# Side-chain replacements in a minibinder against a YCII-related protein

The binder covers a patch of helix and neighboring loops on a YCII-related domain-containing protein from Ascomycota, where hydrophobic side chains lie among charged ones. Structures and binding outcomes here are all computed, not measured.

Target: MSSSTSTAPLQEWLVIIPDFVGALDKRVAVRPKHIEGLKEDREDMWLWGGAMLEEPIQPGDTNPPKMKGSAMLIGAKTREEVIERVKKDIYVAEGVWDVSKIQIIPFRSALRKAL

Starting binder: SKRRQYIGDASDDIQREVRGDILKEHPDIKKVFNPLYASVILDLIVNKPEVLNLPKEELESIIREEFEKVLKEYLSQ

The predicted pose of the binder on its target:
């Protein structure tokens, strides 16, 4: 059982949320609002994030990426805080994220580099 | 996490069936169906994860029942 106090230290949470089958068009259409929502959160909440893909993006391919979900590292005091933020995301409201398949895993970062 | 993906392969079917049933009787809540549904699912994951291991038909029935309770609360505001 995680602490609910506001004074608890931040922890890292690896969060993986597959999309509903067939949600790609909706995900693409809603993505700008999703990104704006992330910018409104605490600066130390969204440590990294991105879309999971069906296949790697190929050089020269102009087709939209075949996104199938999200993976992200969230800074939060408790697992419950992560759940509350996921619940409020526009991707939930618009039927993109299938939260029945959510993974929320306590995490300890070792290395981070941009590709 | 060693998380609760117990709804698994049936998740799309269950969501579709519950949505269809609910919106047939409550078409005016279409805009809030998804957040309310997610709230029900996440509550089950946190508080009653064992329910998510039930056969599809039983799980669907429980989710619908819990949704009706959450919907009743929502409509009373």
């Amino acid at each position: 059982m995680s602490s609910s106090t506001s004074t608890a230290p931040l922890q890292e949470w690896l969060v993986i949320i597959p999309d509903f089958v067939g949600a790609l068009d909706k995900r693409v259409a809603v993505r700008p609002k999703h990104i704006e929502g992330l910018k409104e959160d605490r600066e130390d909440m969204w440590l990294w994030g991105g879309a999971m893909l069906e296949e790697p993006i190929q050089p020269g391919d102009t087709n939209p990426p075949k996104m199938k979900g999200s993976a992200m590292l969230i800074g939060a005091k408790t697992r419950e805080e992560v759940i509350e933020r996921v619940k409020k995301d526009i991707y939930v409201a618009e039927g993109v994220w299938d939260v029945s398949k959510i993974q929320i895993i306590p995490f300890r970062s070792a290395l981070r580099k941009a590709l | 996490s060693k998380r609760r993906q117990y709804i698994g392969d049936a998740s799309d079917d269950i969501q579709r069936e519950v949505r269809g049933d609910i919106l047939k009787e409550h078409p005016d809540i279409k805009k809030v169906f998804n957040p309310l549904y997610a709230s029900v699912i996440l509550d089950l994951i946190v508080n009653k994860p064992e329910v998510l291991n039930l056969p599809k038909e039983e799980l669907e029935s429980i989710i619908r029942e819990e949704f009706e309770k959450v919907l009743k609360e929502y409509l009373s505001q």

Each variant is built from, and compared with, the best design so far, called the reference. Replacements are always in the binder.

## R to A at position 3, N to S at position 34

R3, in a loop, has no steady target contact. N34, in helix 2, rests against target A93 and hydrogen-bonds to its backbone. Is this pair predicted to be neutral for binding?

No, it is highly detrimental, and no reliable complex emerges. Serine may be too short to keep the hydrogen bond, but neither replacement can be blamed alone.

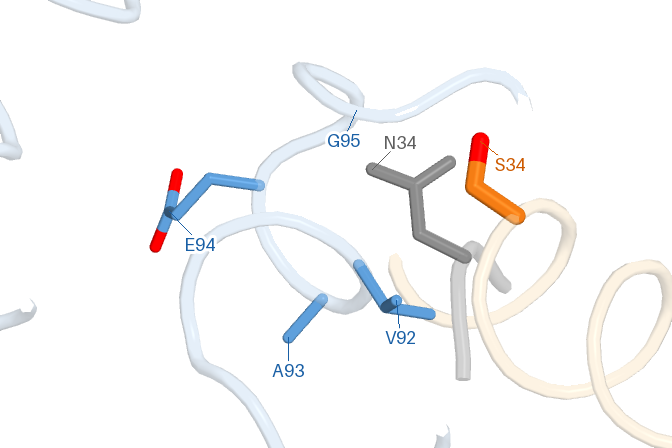
N to S at position 34 near target V92, A93, E94 and G95, with the old side chain gray, the new one orange and target residues blue. Here and below, any dashes link polar atoms that lie close in one sampled model; the text goes by what most predictions agree on, which may be fewer bonds.

## Q to K at position 15

Q15, in helix 1, lies against target F20. Does lysine make a better predicted binder?

Yes, and this variant becomes the reference. K15 keeps the same contact. Its long chain and positive charge may suit the aromatic ring.

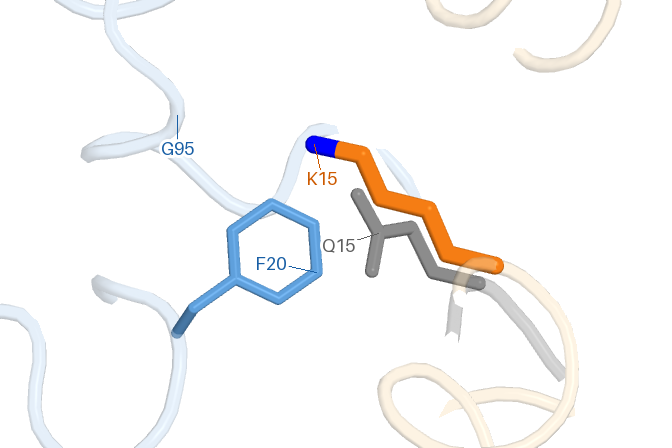
Q to K at position 15, with target F20 and G95.

## S to N at position 39, I to D at position 41

In helix 2, S39 grazes target K87, while I41 sits against target V99 and S100. Is modelled binding tightened or loosened?

Greatly loosened, with no dependable placement of the binder. Burying a charge beside V99 is probably costly, though N39 could contribute.

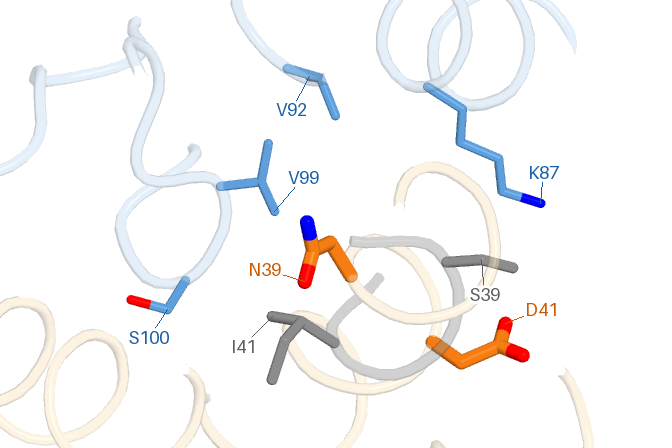
S to N at position 39 and I to D at position 41, laid onto the earlier design's pose, with target K87, V92, V99 and S100.

## I to F at position 45

I45, in helix 2, touches target S100. Is the phenylalanine variant expected to be stronger or weaker than the reference?

Much weaker. F45 reaches target R79, I83, I102 and I104, and binder V46 meets I83, but binder I7 loses S100. The ring may disturb the fit elsewhere, although the contacts hardly explain so large a loss.

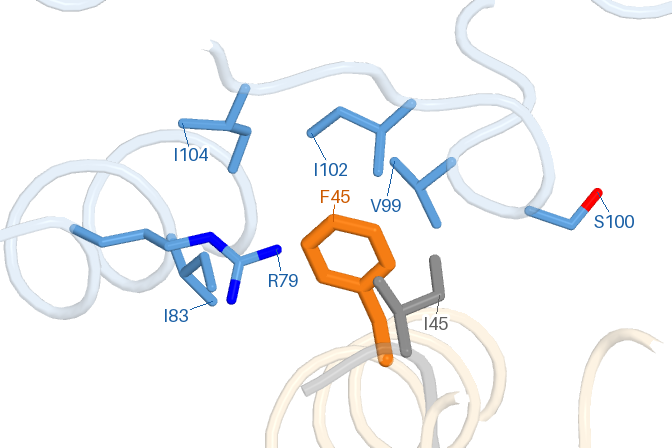
I to F at position 45, with target R79, I83, S100, I102 and I104.

## A to G at position 38

A38, in helix 2, only brushes target V92 and V99. How does glycine change predicted binding?

It erodes binding severely, leaving the pose uncertain. Glycine may destabilize the helix, and the lost methyl may have filled a small hydrophobic gap.

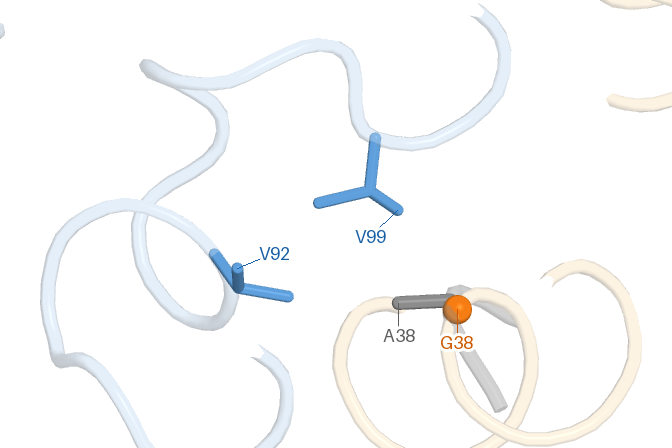
A to G at position 38, with target V92 and V99.

## Y to H at position 6

Y6, in helix 1, makes no lasting target contact. Is histidine a neutral replacement in the prediction?

No, it is beneficial, and H6 joins K15 in the reference. H6 also stays clear of the target, and the backbone hydrogen bond from binder G8 to target K101 disappears. The contacts do not explain the gain.

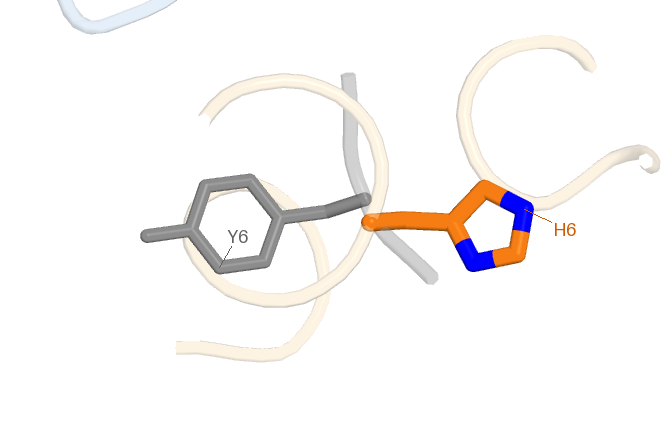
Y to H at position 6, with no target residue close enough to be drawn.

## I to K at position 45

In the current reference, I45 skims target V99, S100 and I102. Does lysine improve the modelled binder?

No, it makes a worse one. K45 hydrogen-bonds to the S100 backbone and the pose shifts. Binder N34 meets target F20, A38 meets S100, and D43 forms a salt bridge with K87. Helix 1, however, loses its contacts from I7 to target S100, S11 to D98 and D12 to V21. The new interactions apparently do not repay that loss.

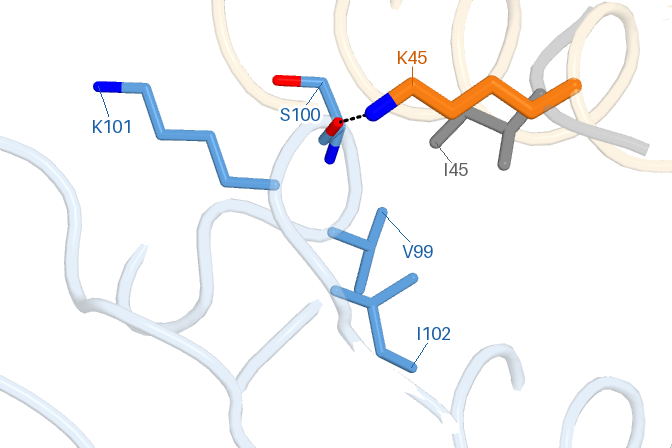
I to K at position 45, with target V99, S100, K101 and I102.

## D to L at position 12

D12, in helix 1, leans on target V21. With leucine, is predicted binding tightened or loosened?

Tightened, by the look of it, so L12 is carried forward. It settles against target F20. Leucine plausibly suits this hydrophobic loop better, and it removes a negative charge that lay near target D98 in the starting design.

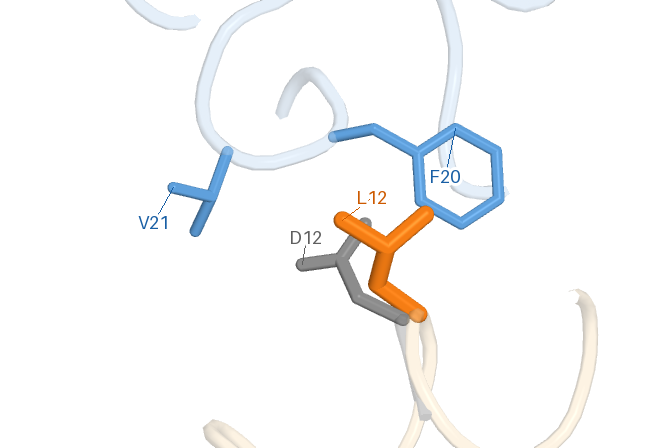
D to L at position 12, with target F20 and V21.

## L to N at position 42

L42, in helix 2, nestles among target I83, K87, V99 and I102. Should the asparagine variant bind more strongly or more weakly in the model?

Far more weakly, and no trustworthy arrangement is found. A small polar amide is probably a poor match for this largely hydrophobic hollow.

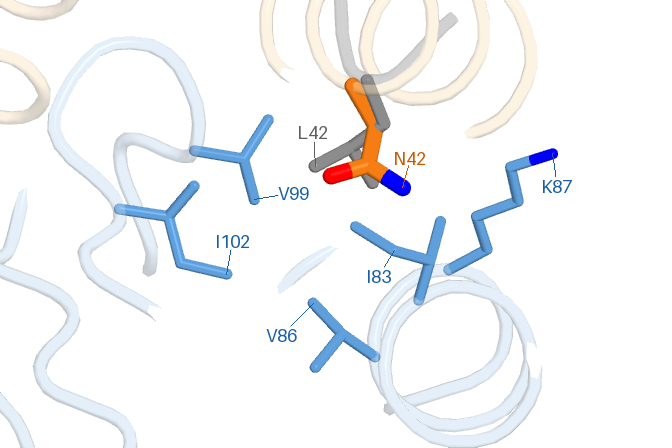
L to N at position 42, laid onto the earlier design's pose, with target I83, V86, K87, V99 and I102.

## L to K at position 12, L to F at position 42

L12 touches target F20, and L42 occupies the hollow just described. What do these replacements do to computed binding?

They leave it about as is, and the reference stands. K12 contacts target V21 and hydrogen-bonds to its backbone. F42 keeps leucine's partners and adds target V86, while binder I45 loses S100. Both may be tolerated, or one may offset the other.

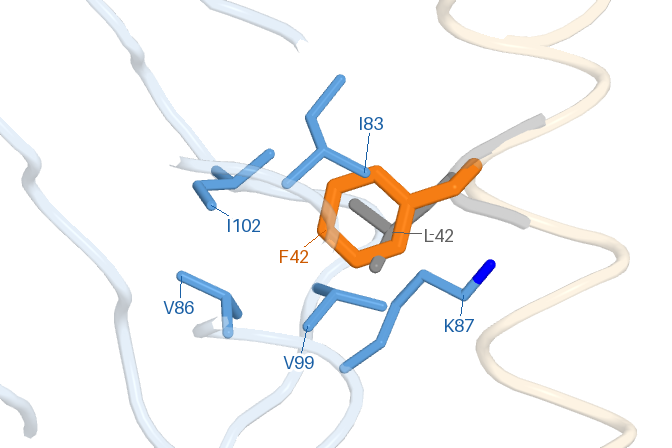
L to F at position 42, with target I83, V86, K87, V99 and I102.

## N to I at position 34, P to W at position 35

N34 and P35 both rest on target A93, with N34 also bonding to its backbone. Is this pair expected to be neutral?

No, it is strongly detrimental, and the model cannot place the binder with confidence. Isoleucine cannot make the side-chain hydrogen bond, and tryptophan may be too bulky. Either could be responsible.

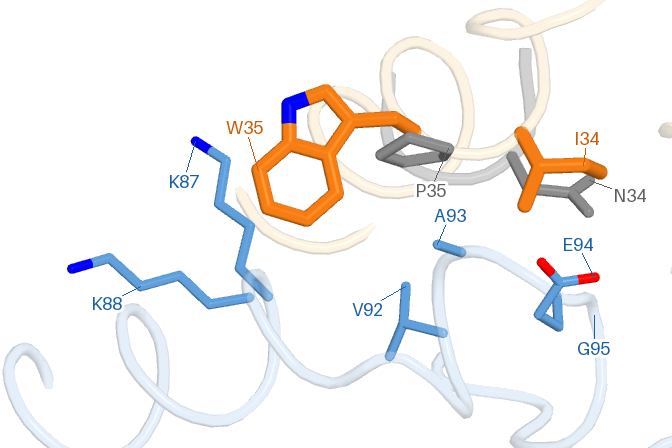
N to I at position 34 and P to W at position 35, with target V92, A93, E94 and G95.

## V to M at position 46

V46, in helix 2, just reaches target I83. Does methionine give a better predicted binder?

No, it is about the same, so V46 stays. M46 stretches along target R79, E80 and I83, but the added contact brings no clear gain.

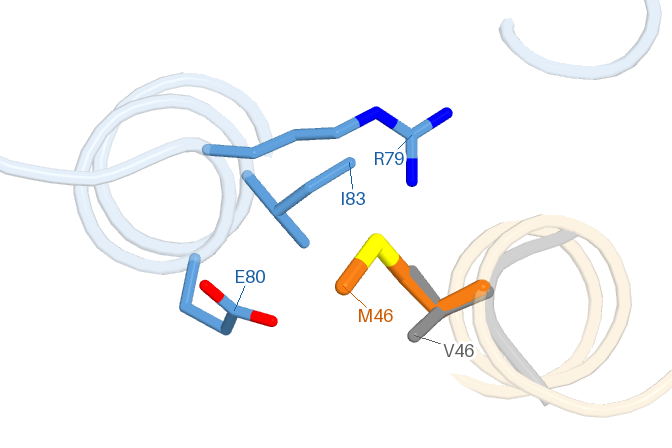
V to M at position 46, with target R79, E80 and I83.

## I to F at position 45, V to M at position 46

I45 touches target S100, and V46 grazes I83. With both replaced, is modelled binding tightened or loosened?

Tightened, and the pair enters the reference. F45 lies against target I83, I102 and I104, while M46 covers R79, E80 and I83. Neither helped alone, so they may fit the surface cooperatively. However, F45 alone was tested before H6 and L12 arrived, and that background could also matter.

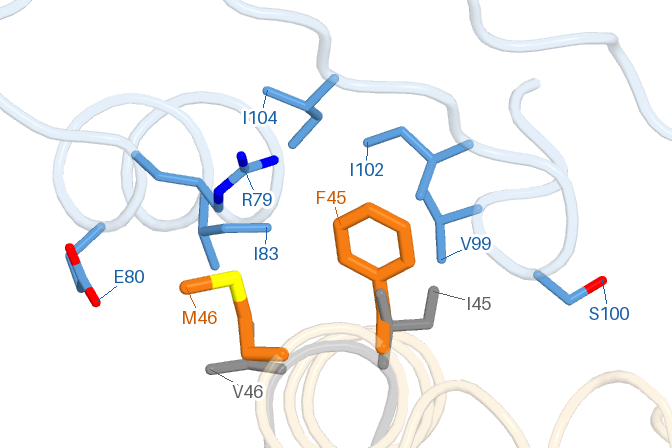
I to F at position 45 and V to M at position 46, with target R79, E80, I83, I102 and I104.

## G to W at position 8

In this reference, the backbone of G8 in helix 1 again hydrogen-bonds to target K101. Is the tryptophan variant predicted to be stronger or weaker?

Much weaker, with no convincing bound pose. The backbone probably approaches the target too closely to leave room for a large ring.

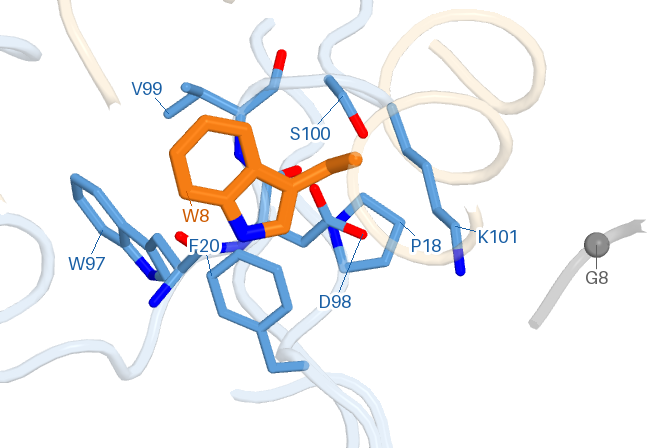
G to W at position 8, laid onto the earlier design's pose, with target F20, D98, S100 and K101.

## D to V at position 9

D9, in helix 1, has only glancing contact with target V21. How does valine affect predicted binding?

It erodes binding. V9 touches V21 just as lightly, so the contacts offer no explanation. Valine may be less comfortable at this point in the helix.

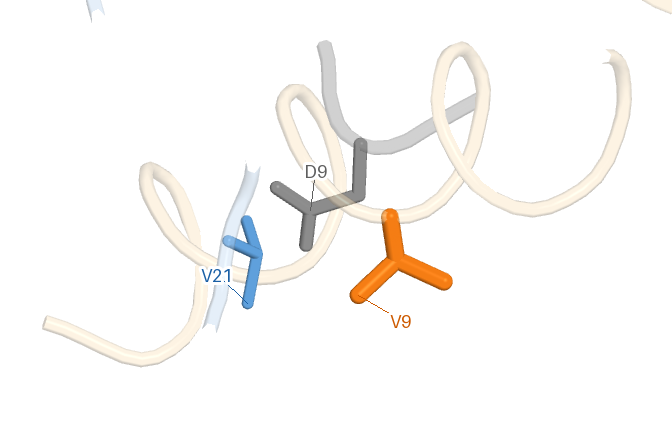
D to V at position 9, with target V21.

## N to D at position 34

N34 still touches target A93 and hydrogen-bonds to its backbone. Is the similarly shaped aspartate neutral in the model?

No, it is detrimental. D34 keeps the contact but loses the hydrogen bond, probably because a carboxylate cannot donate one as the amide does.

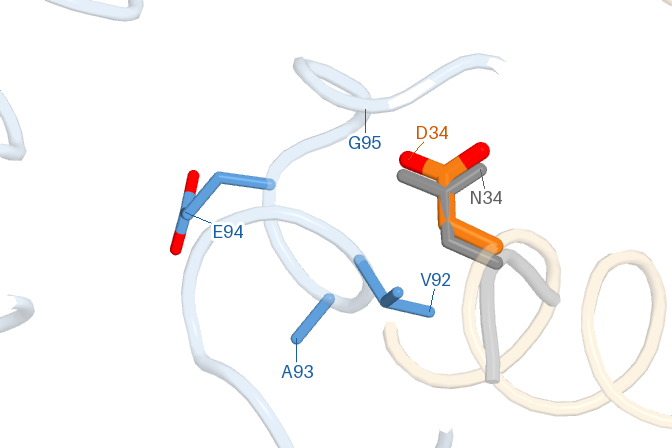
N to D at position 34, with target V92, A93, E94 and G95.

## The resulting design

The best design carries H6, L12, K15, F45 and M46. It is predicted to bind far better than the starting binder, with a confidently modelled interface.

Final binder: SKRRQHIGDASLDIKREVRGDILKEHPDIKKVFNPLYASVILDLFMNKPEVLNLPKEELESIIREEFEKVLKEYLSQ

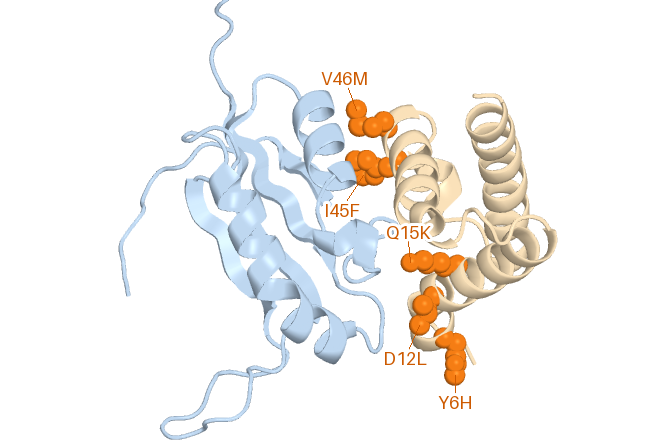
The whole final complex, with the target pale blue, the binder pale orange and the side chains that differ from the start as orange spheres.

## What this target wants

On helix 2, the predictions favor a hydrophobic face against target I83, V99, I102 and I104. It consists of I41, a large nonpolar residue at 42, and F45 together with M46. Alongside it, binder D43 forms a salt bridge with target K87. They also favor keeping alanine at 38, and a hydrogen-bond donor such as asparagine at 34, with P35 beside it at target A93.

On helix 1, they favor L12 and K15 against the target's F20 and V21 loop, with G8 close to target K101. Binder S11 hydrogen-bonds to target D98, though it was never varied. H6 and D9 are preferred for reasons the contacts do not reveal.

The predictions argue against polar or charged replacements in the hydrophobic face, bulk at 8, glycine at 38 and loss of the donor at 34. They do not reward extra contacts as such, so a larger side chain is best judged together with its neighbors.